# Binding a RICIN domain protein from Archangium violaceum

An arginine stands out on one strand of our target, a RICIN domain-containing protein from *Archangium violaceum*. Several residues of the starting 87-residue minibinder gather around it. All structures and outcomes here come from a computational model and remain untested by experiment.

Target sequence: MKRSILSLLGALPLYLLAPSLAEARVIQNSSSTDFCIGVDQASTDEHARLKQFRCDGKPNQQWSAKRVKQNALNFINKKSELCMGVEDARTDAGAPIRQYECDGSENQKWMFAACPSGARCMMNKKSELCVATERPGHDAALIQAPCNAGPVWTGH

Starting binder: SFEDELKKPIVFIELVEVGGKKKFLLDIWKGPSSVEVIVSPEDLDKVLEILYKNGFRKFPLILGDKSVEFTYEEIKEVLKEIIKLIQ

This is the structural model for those sequences.
Amino acid sequence: MKRSILSLLGALPLYLLAPSLAEARVIQNSSSTDFCIGVDQASTDEHARLKQFRCDGKPNQQWSAKRVKQNALNFINKKSELCMGVEDARTDAGAPIRQYECDGSENQKWMFAACPSGARCMMNKKSELCVATERPGHDAALIQAPCNAGPVWTGH
Amino acid sequence: SFEDELKKPIVFIELVEVGGKKKFLLDIWKGPSSVEVIVSPEDLDKVLEILYKNGFRKFPLILGDKSVEFTYEEIKEVLKEIIKLIQ
């Protein structure tokens, strides 16, 4: 009888399986430093839209960055424990950015790409497009867009 | 920074089956460069020691579509137990 690789995890001592979690940080718009990435209505639901909000330091505006395969990051929301991703794994500009169960897909993988002025922008591994906002200001929804215009996002 | 974190050496470790035998796939990253290596259970300790001596401090174990990150001492203990289970 073959054991699945996943069934072997149940035989390991629990102290060996405890995750090492990176401390959560805000992700701040460097071009408009009053704003941080958060989840619409502080929702814990899958598919909830990501937006920029005036930074308030609350858990829905805090993200842990976890290194994953292909030398990329998952961004995991402190409140929902869900991953930042592009809706339906779309690769076109304007696609919404939402939160999803972390499933290892490339649309949930993020990297950094060169932006104007030598800055580095958050780029989606699947689409090669960057995190942007639909408009300036509070409550503006996040989309993906070409990486040539910013904004730059910085963790604190 | 998040970007600085991506520059650090890291090796992802996954239990795989090659030709009906259990082996380990190591996805080794140092800066923008990477290599994948298949390592037999009996060679794993030596390979991990070489990586540690070359500055690797993060050893995530792949568990399906997720991973758990371990230190060098932790991953040695975890893999020792896994090797017992697959023999």

Each mutant is built on, and compared with, the best design so far, called the incumbent. Residues belong to the binder unless marked as the target's.

## Loops and flanking contacts

Problem: Lys46 has no steady target contact, Asp65 rests on target Asp103, and Leu85 on target Leu8 and Ala11. What does Lys46Glu/Asp65Asn/Leu85Lys do?

Solution: It is predicted to be harmless, but no gain, so the incumbent stays. Asn65 hydrogen-bonds to the backbone of target Asp103, and Lys85 keeps leucine's partners, probably through its hydrocarbon stem. Losing the salt bridge from Glu14 to target Lys69 may offset the new bond.

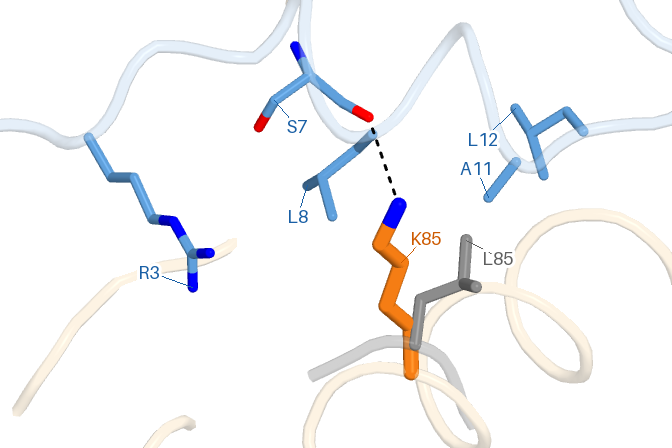
Leu85Lys near target Leu8 and Ala11, with the old side chain gray, the new one orange and target residues blue. Each close-up shows one of several predicted models, with close polar atoms joined by dashes; some don't hold up in repeat predictions, and the text doesn't count them.

Problem: Lys58 has no steady partner, and Asp65 lies against target Asp103. How does Lys58Glu/Asp65Asn fare?

Solution: It is predicted to bind more tightly and becomes the incumbent. Glu58 forms a salt bridge with target Arg67, while Asn65 again bonds to the backbone of target Asp103. Both changes make electrostatic sense: one supplies an opposite charge, the other removes a like one.

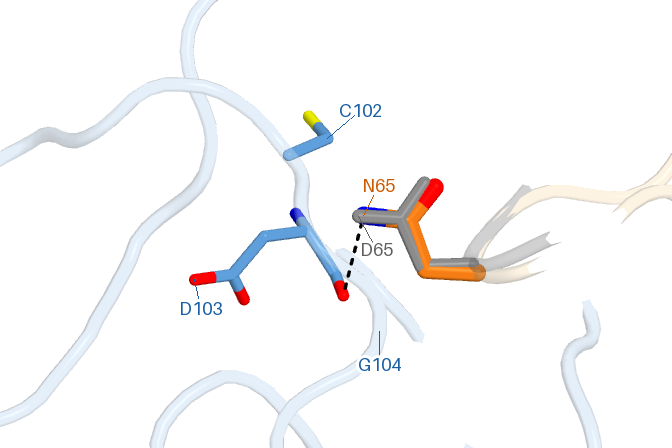
Asp65Asn beside target Asp103.

Problem: Lys8 makes a backbone hydrogen bond with target Arg67, and Glu74 has no steady contact. What about Lys8Arg/Glu74Gly?

Solution: The pair is expected to help, and both mutations are kept. Arg8 retains the bond despite lying near a like charge, and Gly74 grazes target Leu16. The gain may be indirect: Glu69 now pairs backbones with target Ala18, Phe70 moves from target Leu16 to Leu9, and Val78 reaches target Leu12.

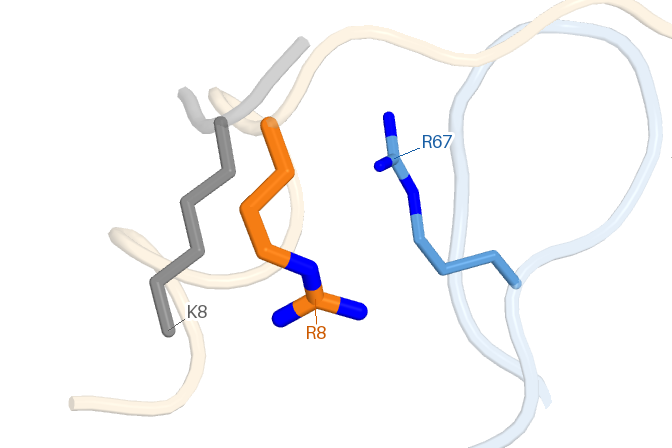
Lys8Arg beside target Arg67.

## The first helix and the sheet

Problem: Phe2 nestles among target Arg25, Ile27, Ala65, Phe75, Phe112 and Gly155, while Glu14 pairs with target Lys69. What follows from Phe2Ile/Glu14Asp?

Solution: This is a far poorer predicted binder. Ile2 holds only target Phe112, and Asp14 scarcely reaches the lysine. Each mutation preserves the general chemistry but shortens the side chain, so lost reach is a plausible cause.

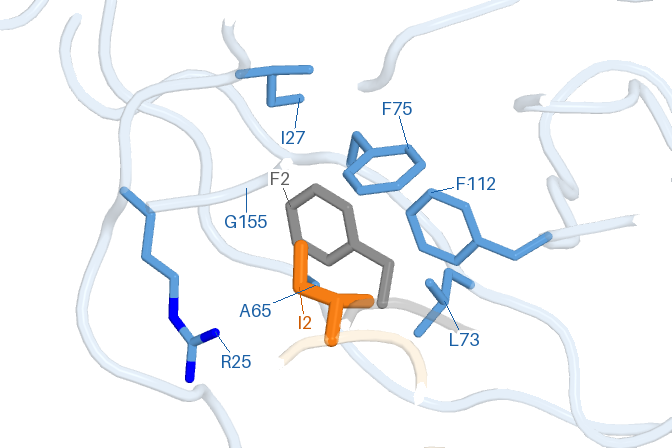
Phe2Ile among target Arg25, Ile27, Phe75 and Phe112.

Problem: Ser34, Phe56 and Pro60 all lack steady target contacts. How does Ser34Ala/Phe56Tyr/Pro60Ala compare?

Solution: It is predicted to stabilize the complex and takes over as incumbent. Only Ala34 touches the target, at Gln70. Nearby, Asp27 gains contacts with target Lys69 and the Gln70 backbone, and Trp29 with target Arg67. The sheet may sit more snugly, though no single mutation can be credited.

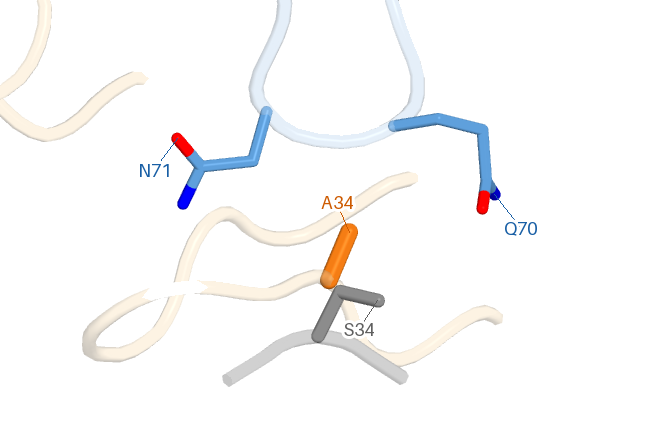
Ser34Ala near target Gln70 and Asn71, with the old binder overlaid on the new pose.

Problem: Trp29 lies against target Arg67, Val68 and Asn71 and hydrogen-bonds to the Val68 backbone. Glu77 touches target Leu16, and Val78 target Leu12. What does Trp29Leu/Glu77Ile/Val78Ile bring?

Solution: Much weaker binding is predicted. Leu29 keeps only target Asn71, while Ile77 stays on target Leu16 and Ile78 shifts to target Leu8 and Leu9. The likeliest cost is the indole, since leucine has neither its broad face nor its NH donor.

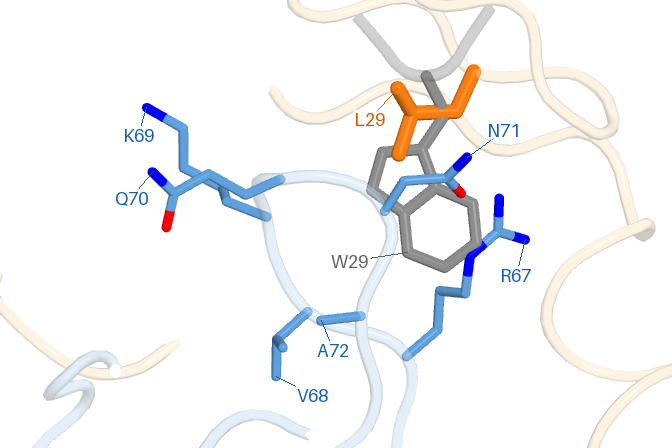
Trp29Leu along target Arg67 to Asn71.

Problem: Phe2 occupies its pocket by target Phe75 and Phe112, and Glu73 brushes target Leu16. What is the effect of Phe2Leu/Glu73Asp?

Solution: The change is expected to hurt. Leu2 touches only target Arg25 and Gly155, while Asp73 remains peripheral. Leucine is hydrophobic, but probably fills this pocket less well than a flat ring.

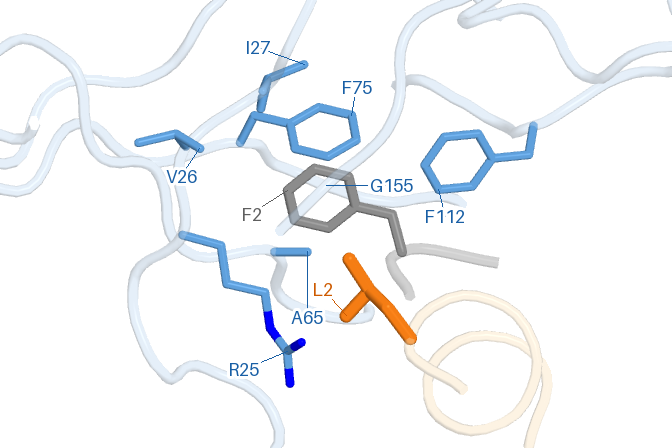
Phe2Leu among target Arg25, Phe75, Phe112 and Gly155.

## Around the target's N-terminal segment

Problem: Arg8 rests on target Arg67 and shares a backbone hydrogen bond with it; Leu63 touches target Ile5. Where does Arg8Glu/Leu63Tyr lead?

Solution: The mutant is predicted to bind more weakly. Glu8 keeps the backbone bond but loses the packing and forms no salt bridge. Tyr63 spreads over target Ile5, Leu6 and Leu9, yet Glu3 loses its bridge to target Arg120. An opposite charge seems to need the right geometry to pay off.

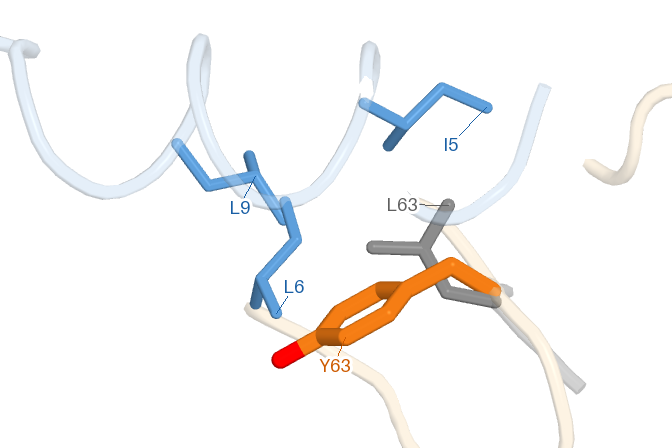
Leu63Tyr beside target Ile5, Leu6 and Leu9.

Problem: Pro9 skims target Arg67, and Phe70 sits against target Leu9, Leu12 and Leu17. What happens with Pro9Phe/Phe70Pro?

Solution: The pair is predicted to destabilize the complex severely. Phe9 finds no steady partner, and Pro70 merely grazes target Leu16. Proline gives up the ring's hydrophobic surface and, lacking a backbone NH, may also distort the strand.

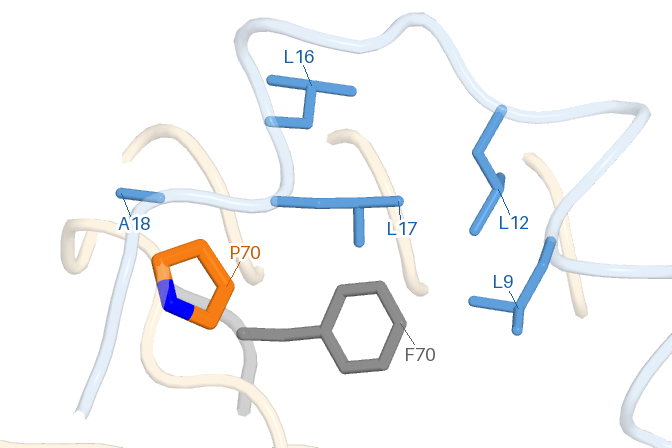
Phe70Pro near target Leu9, Leu12, Leu16 and Leu17.

Problem: Phe2 is in its pocket, Lys30 brushes target Asn71, and Glu36 brushes target Lys69 and Gln70. How does Phe2Leu/Lys30Tyr/Glu36Met perform?

Solution: It is predicted to be very harmful. This time Leu2 retains most pocket partners, Tyr30 remains marginal and Met36 has no steady contact. Thr71 loses its packing on target Leu16, but these modest changes do not explain so large a drop.

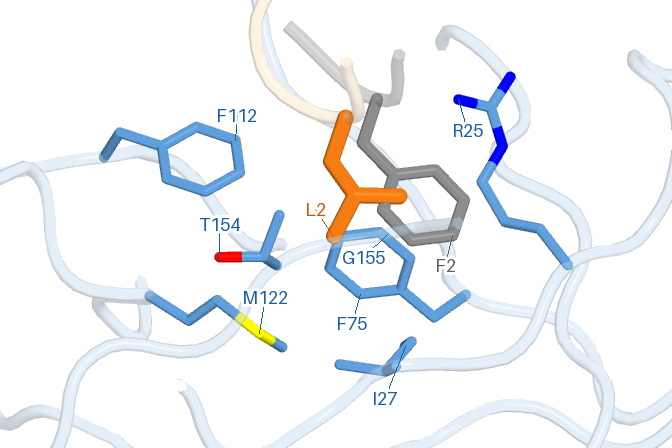
Phe2Leu among target Arg25, Ile27, Phe75 and Phe112.

Problem: Leu61 only just reaches target Ile5, and Ile86 has no steady contact. What comes of Leu61Phe/Ile86Tyr?

Solution: Predicted binding is essentially unchanged, and the incumbent stands. Tyr86 settles on target Ile5, which Phe61 only grazes, and Thr71 loses its packing on target Leu16. This edge apparently tolerates bulk without rewarding it.

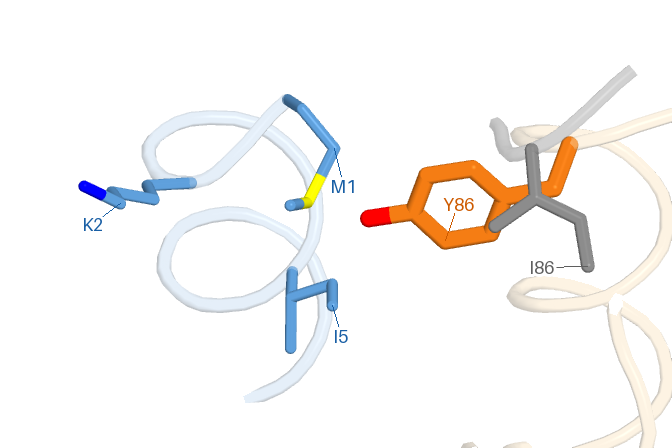
Ile86Tyr near target Met1, Lys2 and Ile5.

Problem: Leu61 grazes target Ile5. Glu69 pairs backbones with target Ala18 and forms a salt bridge with target Arg67. What should we expect of Leu61Met/Glu69Lys?

Solution: A large loss of affinity is predicted. Met61 has no steady contact. The binder's new Lys69 keeps the backbone pairing and adds contacts along target Ala18 to Ser20, but the salt bridge is gone. Reversing a charge near the arginine is the likely problem.

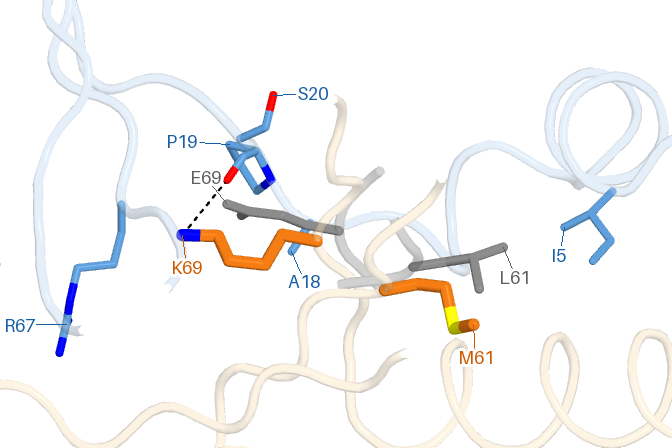
Glu69Lys and Leu61Met, with target Ile5, Ala18 to Ser20 and Arg67.

## Along the target's Arg67 strand

Problem: Phe2 sits by target Phe75 and Phe112, and Trp29 spans target Arg67, Val68 and Asn71. What does Phe2Val/Trp29Tyr yield?

Solution: It yields a much poorer predicted binder. Val2 reaches only those phenylalanines. Tyr29 keeps target Asn71 and bonds to the backbone of target Gln70, but leaves Arg67 and Val68. Both smaller side chains probably cover too little surface.

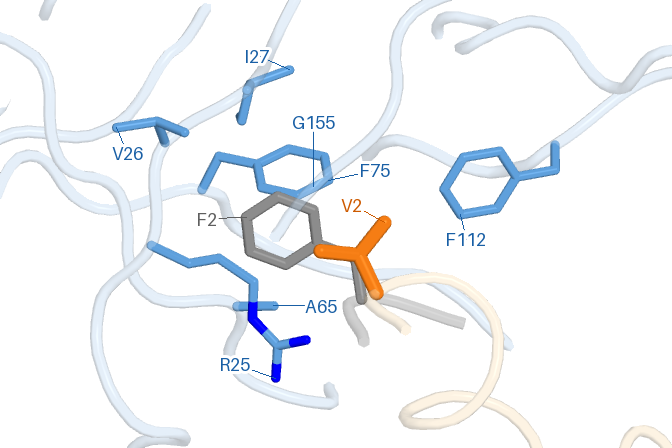
Phe2Val among target Arg25, Ile27, Phe75 and Phe112.

Problem: Arg8 contacts target Arg67, Pro9 skims it, and Phe12 lies across target Arg67, Val68 and Lys69. How does Arg8Tyr/Pro9Glu/Phe12Val turn out?

Solution: It is expected to hurt badly. The model cannot place this binder with confidence, so no new contacts can be read. Losing the Phe12 ring may matter, but so may the altered loop.

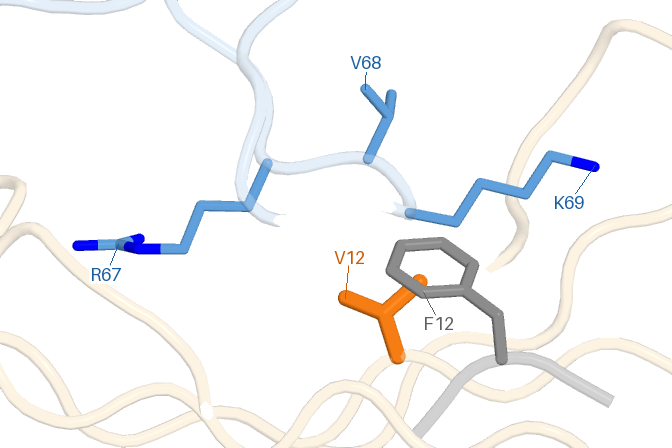
Phe12Val with target Arg67, Val68 and Lys69.

Problem: Phe12 covers target Arg67 to Lys69, Leu63 touches target Ile5, and Leu85 target Ser4. What results from Phe12Leu/Leu63Ala/Leu85Val?

Solution: The set is predicted to bind far more weakly. The binder's Leu12 retains only target Val68, while Ala63 shifts to target Leu6 and Val85 to target Lys2. Glu3 also loses its packing on target Phe112 and Arg120. Shrinking several hydrophobic side chains likely loosens the whole fit.

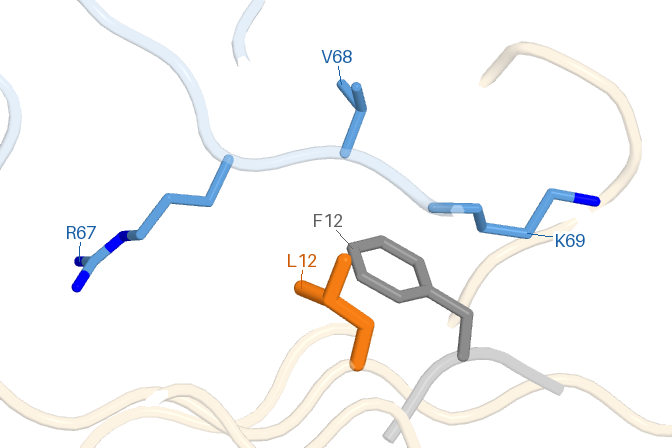
Phe12Leu beside target Arg67, Val68 and Lys69.

Problem: Glu5 rests on target Leu73, while Glu14 and Glu69 form salt bridges with target Lys69 and Arg67, respectively. What does Glu5Asp/Glu14Ala/Glu69Leu do?

Solution: These mutations are predicted to destabilize the complex greatly. Asp5 gains a bridge to target Arg25, but Ala14 loses contact and Leu69 holds only target Ala18. The new charge pair apparently cannot replace those removed.

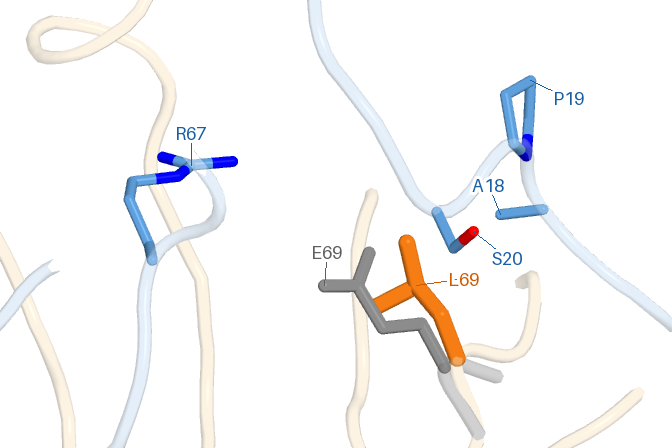
Glu69Leu near target Ala18 to Ser20 and Arg67.

## What this target wants

The best design carries Lys8Arg/Ser34Ala/Phe56Tyr/Lys58Glu/Pro60Ala/Asp65Asn/Glu74Gly. It is a far better predicted binder than the start, and its interface is modelled with confidence.

Final binder: SFEDELKRPIVFIELVEVGGKKKFLLDIWKGPSAVEVIVSPEDLDKVLEILYKNGYREFALILGNKSVEFTYEGIKEVLKEIIKLIQ

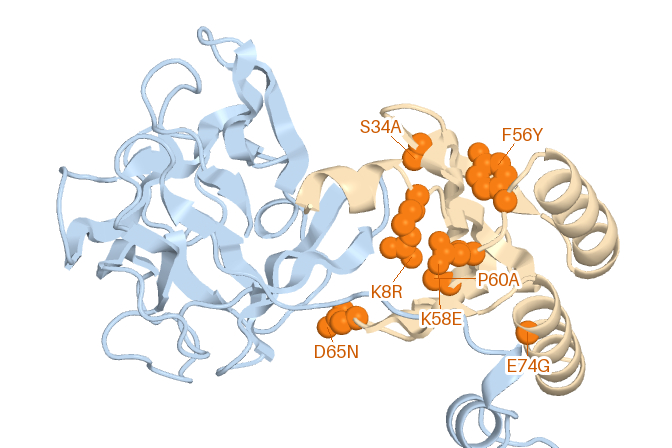
The final complex, with the target pale blue, the binder pale orange and side chains that differ from the start as orange spheres.

Every mutant combines mutations, so lessons about single positions are inferences. The predictions favor large aromatics: Phe2 in the pocket by target Phe75 and Phe112, Phe12 and Trp29 along target Arg67 to Asn71, and Phe70 against the target's N-terminal leucines.

They also favor glutamates placed to reach the target's positive charges: Glu58 and Glu69 for Arg67, Glu14 for Lys69, and Glu3 for Arg120. Neutral Asn65 suits target Asp103, and small Ala34 fits beside target Gln70. Positions 61, 85 and 86 tolerate some change, with no predicted gain.

The changes to avoid, on these predictions, are shrinking the aromatics, putting proline at position 70, and shortening, neutralizing or reversing the bridging glutamates.